Pairing with an exposed strand: a worked tutorial on a minibinder for a caspase family protein

The target is a caspase family protein from Pseudomonas, and the sequence shown may be only one domain of it. The chemical problem is a mixed surface. A target strand offers its backbone for pairing, and around it lie greasy side chains, aromatic rings and scattered charges. A binder has to satisfy all of these at once. The starting point is a 76-residue minibinder that lays its own first strand alongside that target strand and rests one helix and the face of its sheet on the target's helices.

Both the structures and the changes in binding described here are a computational model's predictions; nobody has observed them in an experiment.

Each round tests one or more mutations on the current lead, which is at first the starting design. If a variant is predicted to bind better, it becomes the current lead and its mutations are carried forward. Otherwise they are dropped.

Target sequence: MNSNGYPQGHALLIGVANYQHISRLPNAILNDVNDVAATLSSPDYCGYHPTNVVTLLDANATRTAVLAGLDELVTRAGPDDTVCVFFSGHGGIVGDPGIEDTVLLTVDGDLADIENTSISSNELGMLRSTCRAAAASCNFPGTYSVIGRKVTEKSCTESFFDRFSVLNAN
Starting binder sequence: MKRLKIGERFMILRKGNDTLKISVSIEDSDDGGKFRVTVQFNDEVKEYEIDSSVFDDFSEEEMLEFIRLMLEFLSS

Modelled complex:
Amino acid sequence: MNSNGYPQGHALLIGVANYQHISRLPNAILNDVNDVAATLSSPDYCGYHPTNVVTLLDANATRTAVLAGLDELVTRAGPDDTVCVFFSGHGGIVGDPGIEDTVLLTVDGDLADIENTSISSNELGMLRSTCRAAAASCNFPGTYSVIGRKVTEKSCTESFFDRFSVLNAN
Amino acid sequence: MKRLKIGERFMILRKGNDTLKISVSIEDSDDGGKFRVTVQFNDEVKEYEIDSSVFDDFSEEEMLEFIRLMLEFLSS
């Protein structure tokens, strides 16, 4: 009898401090990834099965490995399962003014070849492809570009954000 | 055009039709260290600027509480 855990939980956790071609970050940034992994796997918190939590750190966090991890995550998770992706590292902004995209720089990140050494917002949108609803196609325009756009509020009497006092309290 | 952003923490949680995206980045600012936090739940987006003392290295306890709050919304 298996009385514990959350088998529906799946995660890909990515942390990069020791970049190959761009400025390095403090190794403490990798602690964020380890802390998230511990929280997800802890029976006192999220209870994910350890085999469903994949961690890619530093040298293991290449663009190829991250894309393979995302594809595997999407493939194994069912439509009602929980999918978590966490990244800690450098971001990047690419593109011409007015059509800029934010990217996540993998360990092989190189500004001279950024398209082949980063993860774009469109590539992260593959997580929505496990959704059966037509809303999965709502991976239209990158959500990061929403910072400069008007947000269409749905008619809720209580905002989702009111529930997160840690973000509001400082 | 291409620019490097110093440090980024990014999370996507998806369950069913609900998606939560959280981005935390460090502002390259003359005012000292500030964090920009963008939280999106489905089509609802908020952006915050937070003093770095609140998010100083995401202590283990703060990270655990943050994750627990996020998962309450998606696991119930």

Problem: Lys15 ends the binder's first strand and Asn17 sits in the loop just after it. Does the variant with glutamate in place of Lys15 and histidine in place of Asn17 hold on to the target more tightly?

Solution: Seemingly not; its predicted grip loosens a great deal, and the current lead stays. In the lead, Lys15 grazes a target patch that includes Asp80 and Asp81, while Asn17 brushes the target's Cys131 and Ala133. The variant has no reliably modelled placement, so its new contacts can't be read. Glutamate would probably be repelled by the two aspartates, though the histidine may share the blame.

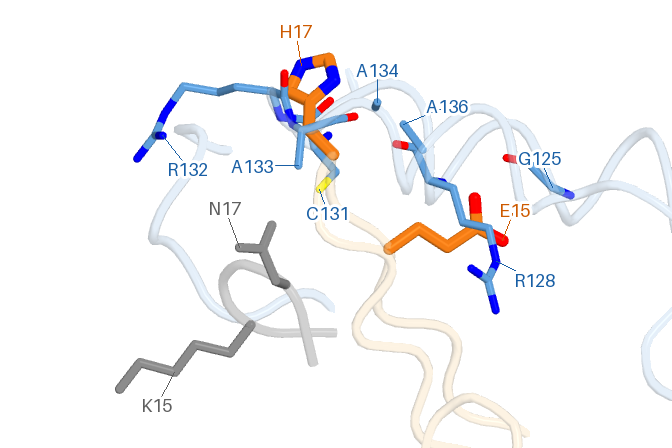
Glutamate in place of Lys15 and histidine in place of Asn17, laid onto the earlier design's pose, with target residues including Arg128, Cys131 and Ala133; the old side chains are gray, the new ones orange and the target's residues blue. Each close-up shows one of several predicted models, with close polar atoms joined by dashes; the discussion ignores those that don't recur across predictions.

Problem: I'm planning to introduce alanine in place of Val45 and arginine in place of Lys46, neighbours on the binder's fourth strand. What happens to binding?

Solution: Binding is predicted to stay put, so neither mutation is carried forward. Val45 has no steady partner on the target, and Ala45 only skims the target's Phe161. Lys46 lies against Phe161, and so does Arg46. The second swap keeps both the positive charge and the contact, which plausibly explains why so little changes.

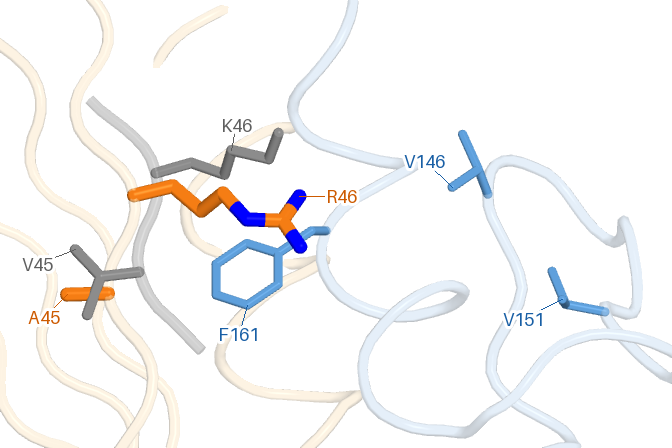
Alanine in place of Val45 and arginine in place of Lys46, with the target's Val146, Val151 and Phe161.

Problem: Leu4 and Arg9 are on the binder's first strand, Gln40 on its third. Quick sanity check on histidine in place of Leu4, isoleucine in place of Arg9 and histidine in place of Gln40: gain, loss, or wash?

Solution: A predicted loss, and the current lead stands. Leu4 had rested on the target's His90. Arg9 had formed a salt bridge with the target's Asp32 and covered Phe86, while Gln40 had no steady contact. The variant's own contacts can't be read with confidence. One likely contributor is Ile9, which can neither pair its charge with Asp32 nor hydrogen-bond to it.

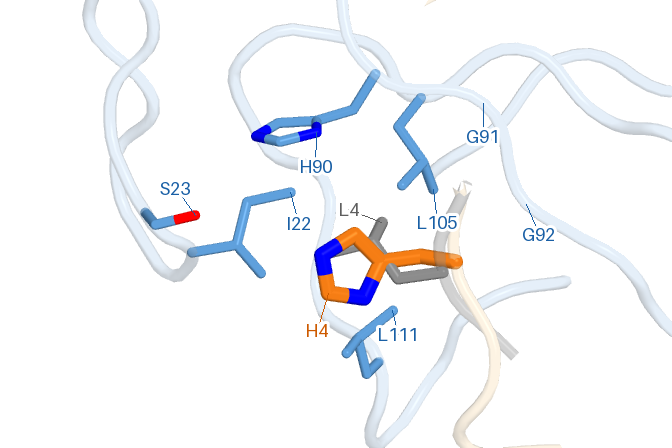
Histidine in place of Leu4, with target residues including Ile22, His90 and Leu105.

Problem: Leu4 comes up again, this time with Arg68 on the binder's helix. Please excuse the basic question, but what does arginine in place of Leu4 together with alanine in place of Arg68 do to affinity for the target?

Solution: It reduces predicted affinity severely, and both mutations are dropped. Leu4 touches His90 of the target, and Arg68 lies along the target's Tyr45. The model gives the variant no dependable placement. A charged side chain probably suits Leu4's largely nonpolar surroundings poorly, but the loss of Arg68 can't be ruled out as a cause.

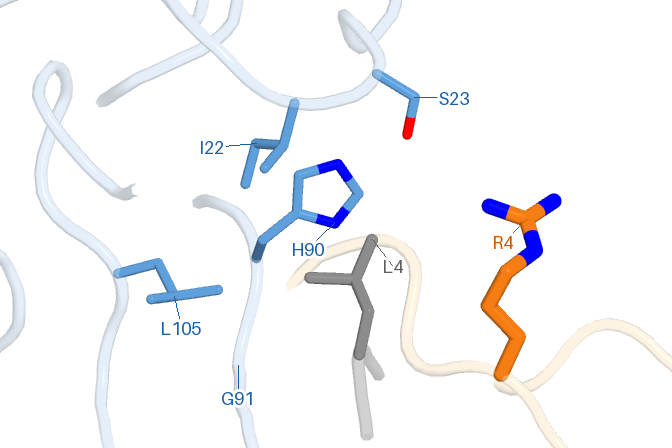
Arginine in place of Leu4, laid onto the earlier design's pose, with target residues including Ile22, His90 and Leu105.

Problem: Suppose tyrosine in place of Lys21, on the binder's second strand, and valine in place of Phe41, on its third, were present. Would this binder become a poorer binder of the target?

Solution: Yes, a poorer one by prediction, so the lead is unchanged. Phe41 sits against the target's Phe160, whereas Lys21 has no steady contact. The variant's placement is too uncertain to show what replaces them. The contacts don't say which mutation does the harm.

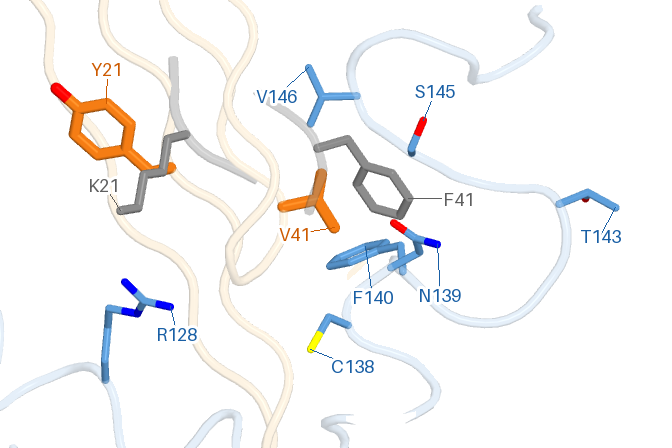
Valine in place of Phe41 and tyrosine in place of Lys21, with target residues including Arg128, Asn139 and Phe140.

Problem: Arg3 is near the start of the binder's first strand, and Gln40 is on the third. Is leucine in place of Arg3 with alanine in place of Gln40 expected to be affinity-enhancing or affinity-reducing?

Solution: Expected to be reducing, so neither mutation is kept. Arg3 pairs backbone to backbone with the target's Ile93, and its side chain reaches a salt bridge with Glu100. Gln40 again has no steady partner. Leucine has no charge to offer Glu100, which may account for part of the loss, though the variant's contacts can't be read reliably.

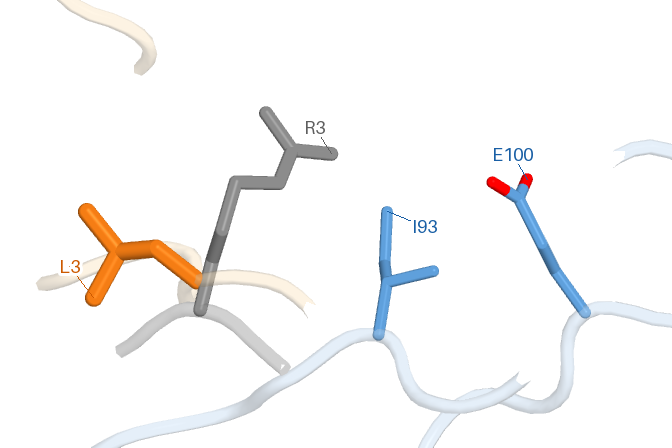
Leucine in place of Arg3, with the target's Ile93 and Glu100.

Problem: Phe10 and Arg14 lie on the binder's first strand, Phe66 on its helix. Does the variant with methionine in place of Phe10, isoleucine in place of Arg14 and methionine in place of Phe66 hold on to the target more tightly?

Solution: Seemingly yes, and by a large predicted margin. All three mutations enter the current lead. Met10 keeps Phe10's backbone pairing with the target's Phe87 and its contacts with Leu104 and Leu124. Ile14 keeps the backbone pairing with Val83 but swaps Arg14's hydrogen bonds to Thr130 and to Leu127's backbone for contact with Leu127 and Cys131. Phe66 gives up Leu167, and Met66 merely skims Phe86. Isoleucine's greasy side chain probably suits the Leu127 side of the groove, but the three mutations were not separated.

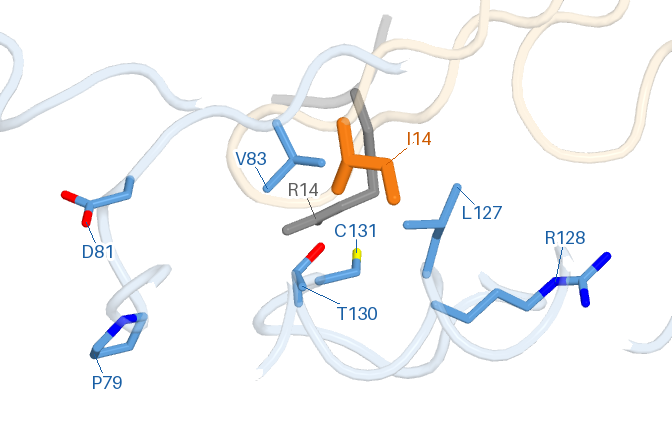
Isoleucine in place of Arg14, with target residues including Val83, Leu127, Thr130 and Cys131.

Problem: I'm planning to introduce glutamine in place of Arg9, on the first strand, and tyrosine in place of Phe55, in a loop of the binder. What happens to binding?

Solution: Binding is predicted to stay about where it was, and the lead is kept as it is. Arg9's salt bridge with the target's Asp32 gives way to hydrogen bonds from Gln9 to Asp32 and Ser88, with added contact on Phe86. Residue 55 has no steady partner before or after. The new hydrogen bonds may roughly offset the lost pairing of charges.

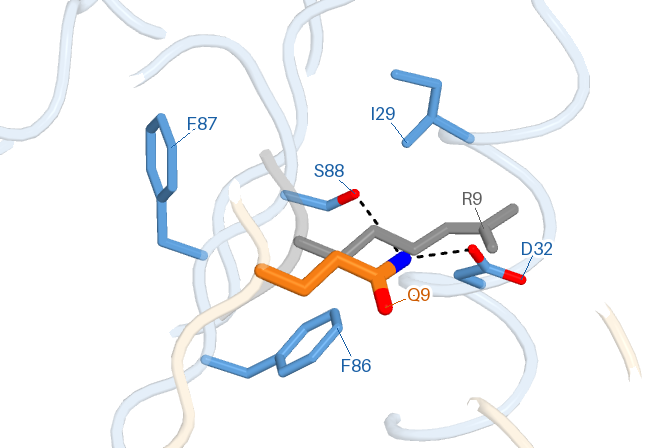
Glutamine in place of Arg9, with target residues including Asp32, Phe86 and Ser88.

Problem: Ile6 is on the first strand and Phe58 in a loop of the binder. Quick sanity check on alanine in place of Ile6 and tyrosine in place of Phe58: gain, loss, or wash?

Solution: A loss, and a large one by prediction. Nothing is carried forward. Ile6 had only grazed the target's Leu25 and His90, and Ala6 gains a hydrogen bond from its backbone to His90. Phe58 had rested on the target's Pro26 and Ile29, contacts that Tyr58 does not keep. Losing that greasy contact is a plausible cause. Elsewhere, the binder's Met11 also lets go of the target's Val36.

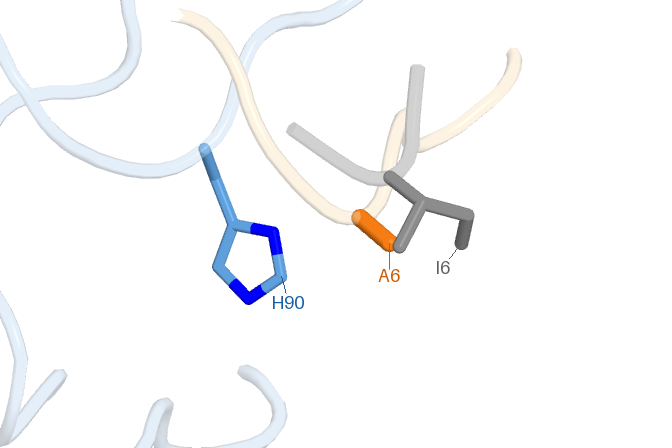
Alanine in place of Ile6, with the target's His90.

Problem: Please excuse the basic question, but what does phenylalanine in place of Leu4, isoleucine in place of Arg9 and valine in place of Leu13, all on the binder's first strand, do to affinity for the target?

Solution: It reduces predicted affinity by a wide margin, so the lead stays. Phe4 actually touches more of the target than Leu4 did, keeping His90 and adding Ile22, Leu105 and Leu111. Ile9 reaches Phe86 but loses the salt bridge with Asp32, and Val13 only brushes Cys84, where Leu13 had rested. The whole binder also settles differently. Asp32 left without a polar partner is a reasonable suspect, but not a proven one.

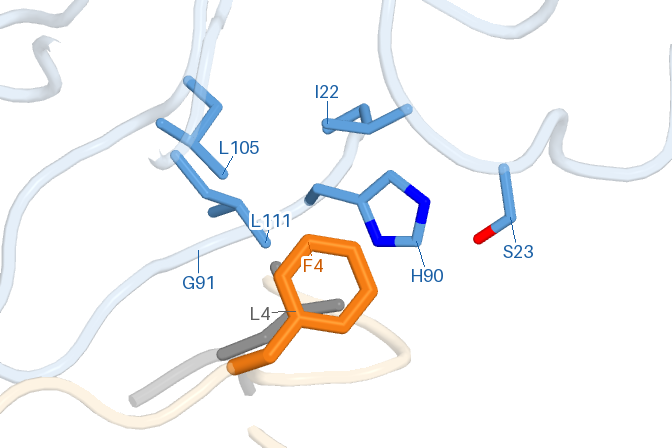
Phenylalanine in place of Leu4, with target residues including Ile22, His90, Leu105 and Leu111.

Problem: Suppose phenylalanine in place of Gly16, in the loop after the first strand, and phenylalanine in place of Met66, on the helix, were present. Would this binder become a poorer binder of the target?

Solution: Yes, a much poorer one by prediction, and both mutations are left behind. Gly16 pairs backbone to backbone with the target's Arg132, while Met66 hardly meets the target's Phe86. No trustworthy placement emerges for the variant. A bulky ring where glycine has no side chain could well disturb that tight loop, though the change at Met66 came with it.

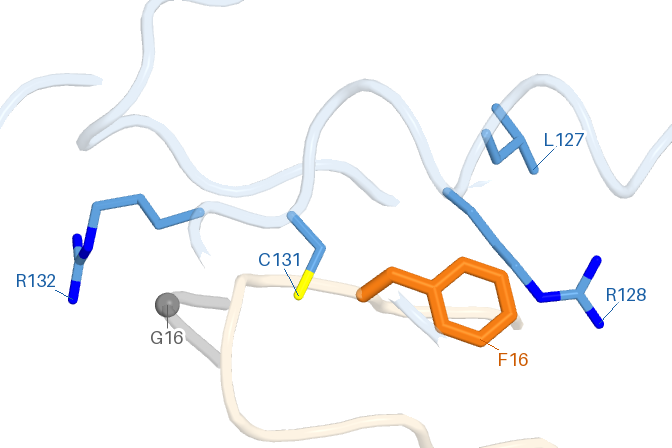
Phenylalanine in place of Gly16, laid onto the earlier design's pose, with the target's Leu127, Arg128, Cys131 and Arg132.

Problem: Is arginine in place of Gly7, on the first strand, with arginine in place of Lys46, on the fourth, expected to be affinity-enhancing or affinity-reducing?

Solution: Expected to be enhancing, by a plain margin, and both mutations join the current lead. Gly7 had only skimmed the target's Gly89 and His90, but Arg7 lies on Ile29. Arg46 keeps Lys46's salt bridge with the target's Glu158, as its positive charge would suggest. The binder's Glu65 also gains a salt bridge with the target's Arg163. The added contact from Arg7 may help, but the pair was tested together.

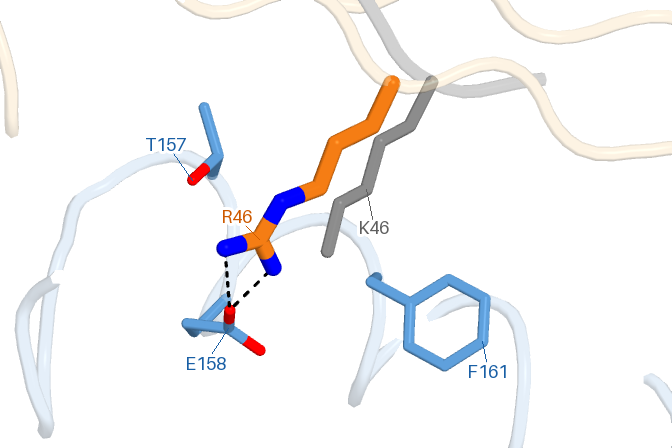
Arginine in place of Lys46, with the target's Thr157, Glu158 and Phe161.

Problem: Phe41 returns, joined by Ile67 on the binder's helix. Does the variant with valine in place of Phe41 and arginine in place of Ile67 hold on to the target more tightly?

Solution: Seemingly not; its predicted grip loosens, and the lead is unchanged. Phe41 had touched the target's Thr157, and Val41 finds no steady contact. Ile67 had nestled among Asp35, Val36 and Thr39, of which Arg67 keeps only Thr39. Replacing a greasy side chain with a charged one beside Val36 is a likely cost, though the contacts can't divide the blame.

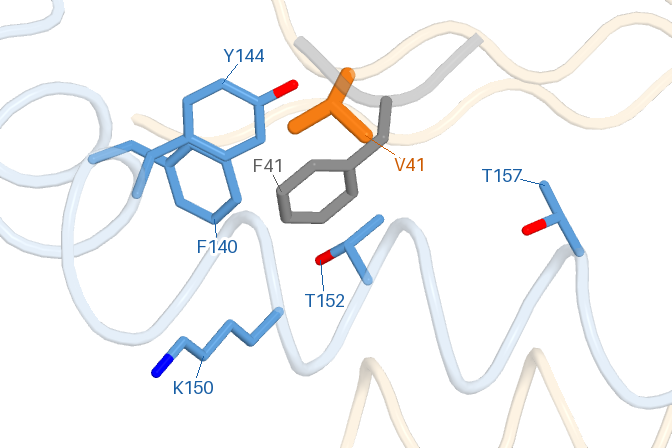
Valine in place of Phe41, with target residues including Phe140, Tyr144 and Thr157.

Problem: I'm planning to introduce histidine in place of Met1, at the binder's very start, and methionine in place of Phe58, in its loop. What happens to binding?

Solution: Binding is predicted to decrease sharply, so neither mutation is kept. His1 preserves the backbone pairing with the target's Gly95 and adds contact with Asp96, so the local picture there looks healthy. Met58 loses Phe58's hold on Pro26 and Ile29, a plausible source of trouble. The binder's Met11 also drops Val36 again.

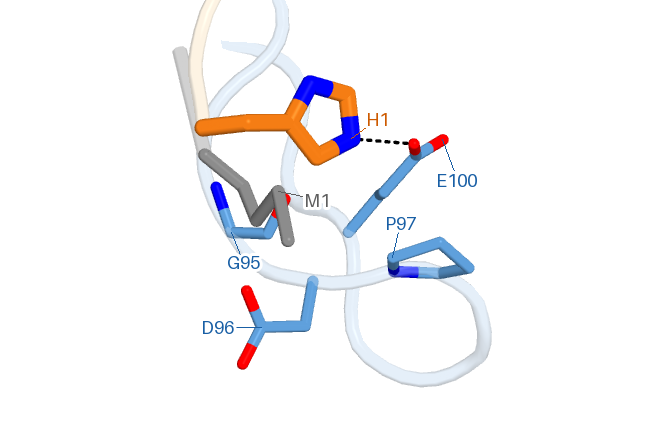
Histidine in place of Met1, with the target's Gly95, Asp96, Pro97 and Glu100.

Problem: Ile22 is on the binder's second strand, and Leu69 and Leu74 are on its helix. Quick sanity check on tyrosine in place of Ile22, tyrosine in place of Leu69 and methionine in place of Leu74: gain, loss, or wash?

Solution: A heavy predicted loss, and the current lead stands. Ile22 and Leu69 both rest on the target's Phe160, while Leu74 lightly touches Leu40 and its neighbours. The variant cannot be placed reliably. Two larger tyrosines probably crowd the space around Phe160, but the three mutations can't be told apart.

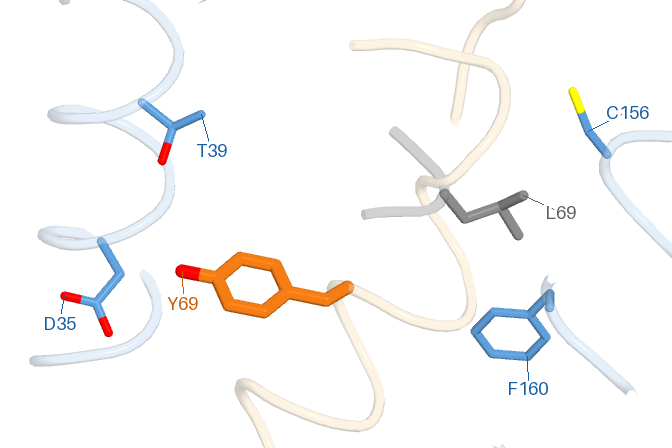
Tyrosine in place of Leu69, laid onto the earlier design's pose, with the target's Asp35, Thr39, Cys156 and Phe160.

Problem: Please excuse the basic question, but what does phenylalanine in place of Leu4 with tyrosine in place of Arg7, both on the first strand, do to affinity for the target?

Solution: It reduces predicted affinity strongly, and both mutations are dropped. Close up, this is a surprise. Phe4 keeps His90 and adds the target's Leu105 and Leu111, while Tyr7 keeps Ile29 and gains a hydrogen bond to Ser88. Farther along the strand, Met11 loses Val36 and Ile12 loses Leu127. The contacts at the mutated positions don't explain the result.

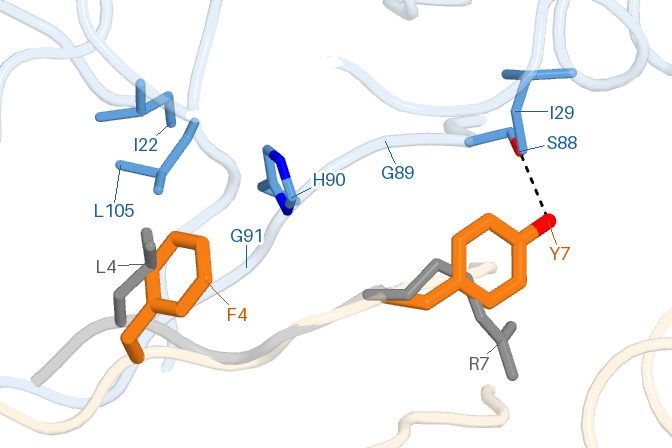
Phenylalanine in place of Leu4 and tyrosine in place of Arg7, with target residues including Ile29, Ser88, His90 and Leu105.

Problem: Suppose phenylalanine in place of Leu4 and valine in place of Phe41 were present. Would this binder become a poorer binder of the target?

Solution: No, a better one by a plain predicted margin, and both mutations are carried forward. Phe4 rests on the target's His90 and Leu105. Val41 touches Thr157, Phe160 and Phe161, where Phe41 had met only Thr157. The price includes Arg3's salt bridge with Glu100. More nonpolar contact at both sites may explain the gain, but how it divides between them is unknown.

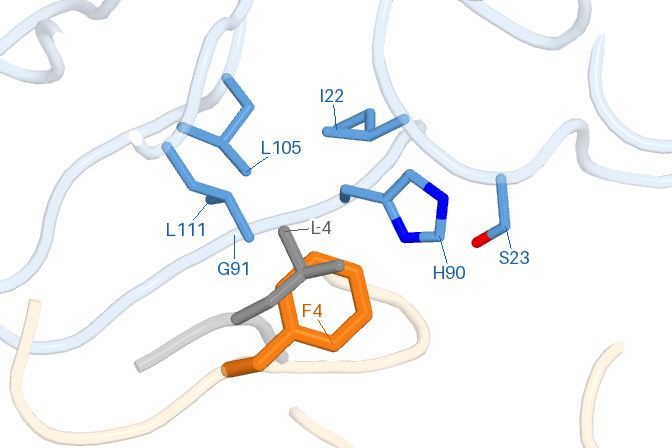
Phenylalanine in place of Leu4, with target residues including Ile22, His90, Leu105 and Leu111.

That variant is the best design overall, predicted to bind far better than the starting one. It carries Phe4, Arg7, Met10, Ile14, Val41, Arg46 and Met66.

Final binder sequence: MKRFKIRERMMILIKGNDTLKISVSIEDSDDGGKFRVTVQVNDEVREYEIDSSVFDDFSEEEMLEMIRLMLEFLSS

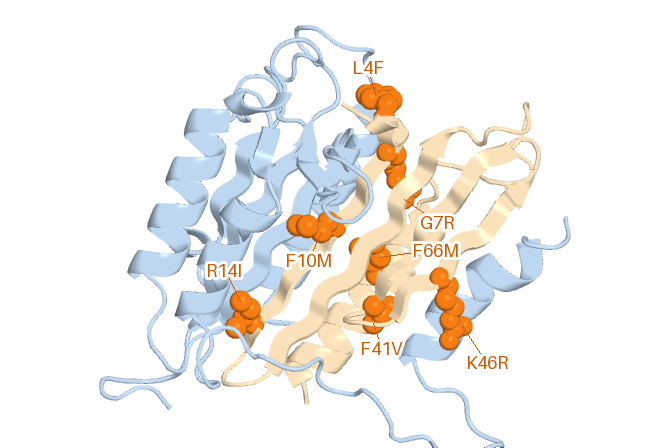
The whole final complex, with the target pale blue, the binder pale orange and the side chains that differ from the start shown as orange spheres.

What does this target want from a binder? First, the predictions favor a strand that pairs with the target's backbone from Val83 to Ile93, as the binder's residues 3 to 14 do. Along it, position 4 favors a nonpolar side chain: histidine and arginine came with losses, while phenylalanine did well or badly depending on its companions. Position 9 favors a side chain that can answer Asp32, so arginine or glutamine but not isoleucine. Methionine at 10 and isoleucine at 14 came with the largest gain, and arginine at 7 looks better than tyrosine.

Around the strand, the predictions favor keeping Gly16 small and Phe58 in place. Greasy side chains at 22, 67 and 69 suit the target's Phe160 and Val36. A positive charge at 46 suits Glu158. Position 41 stays open, since valine accompanied both losses and a gain.

The changes to avoid are negative charge near Asp80 and Asp81, charged side chains in greasy spots, and bulk in the tight loop. Most of these mutations were tested in company, so each lesson is a lead to test singly, not a settled rule.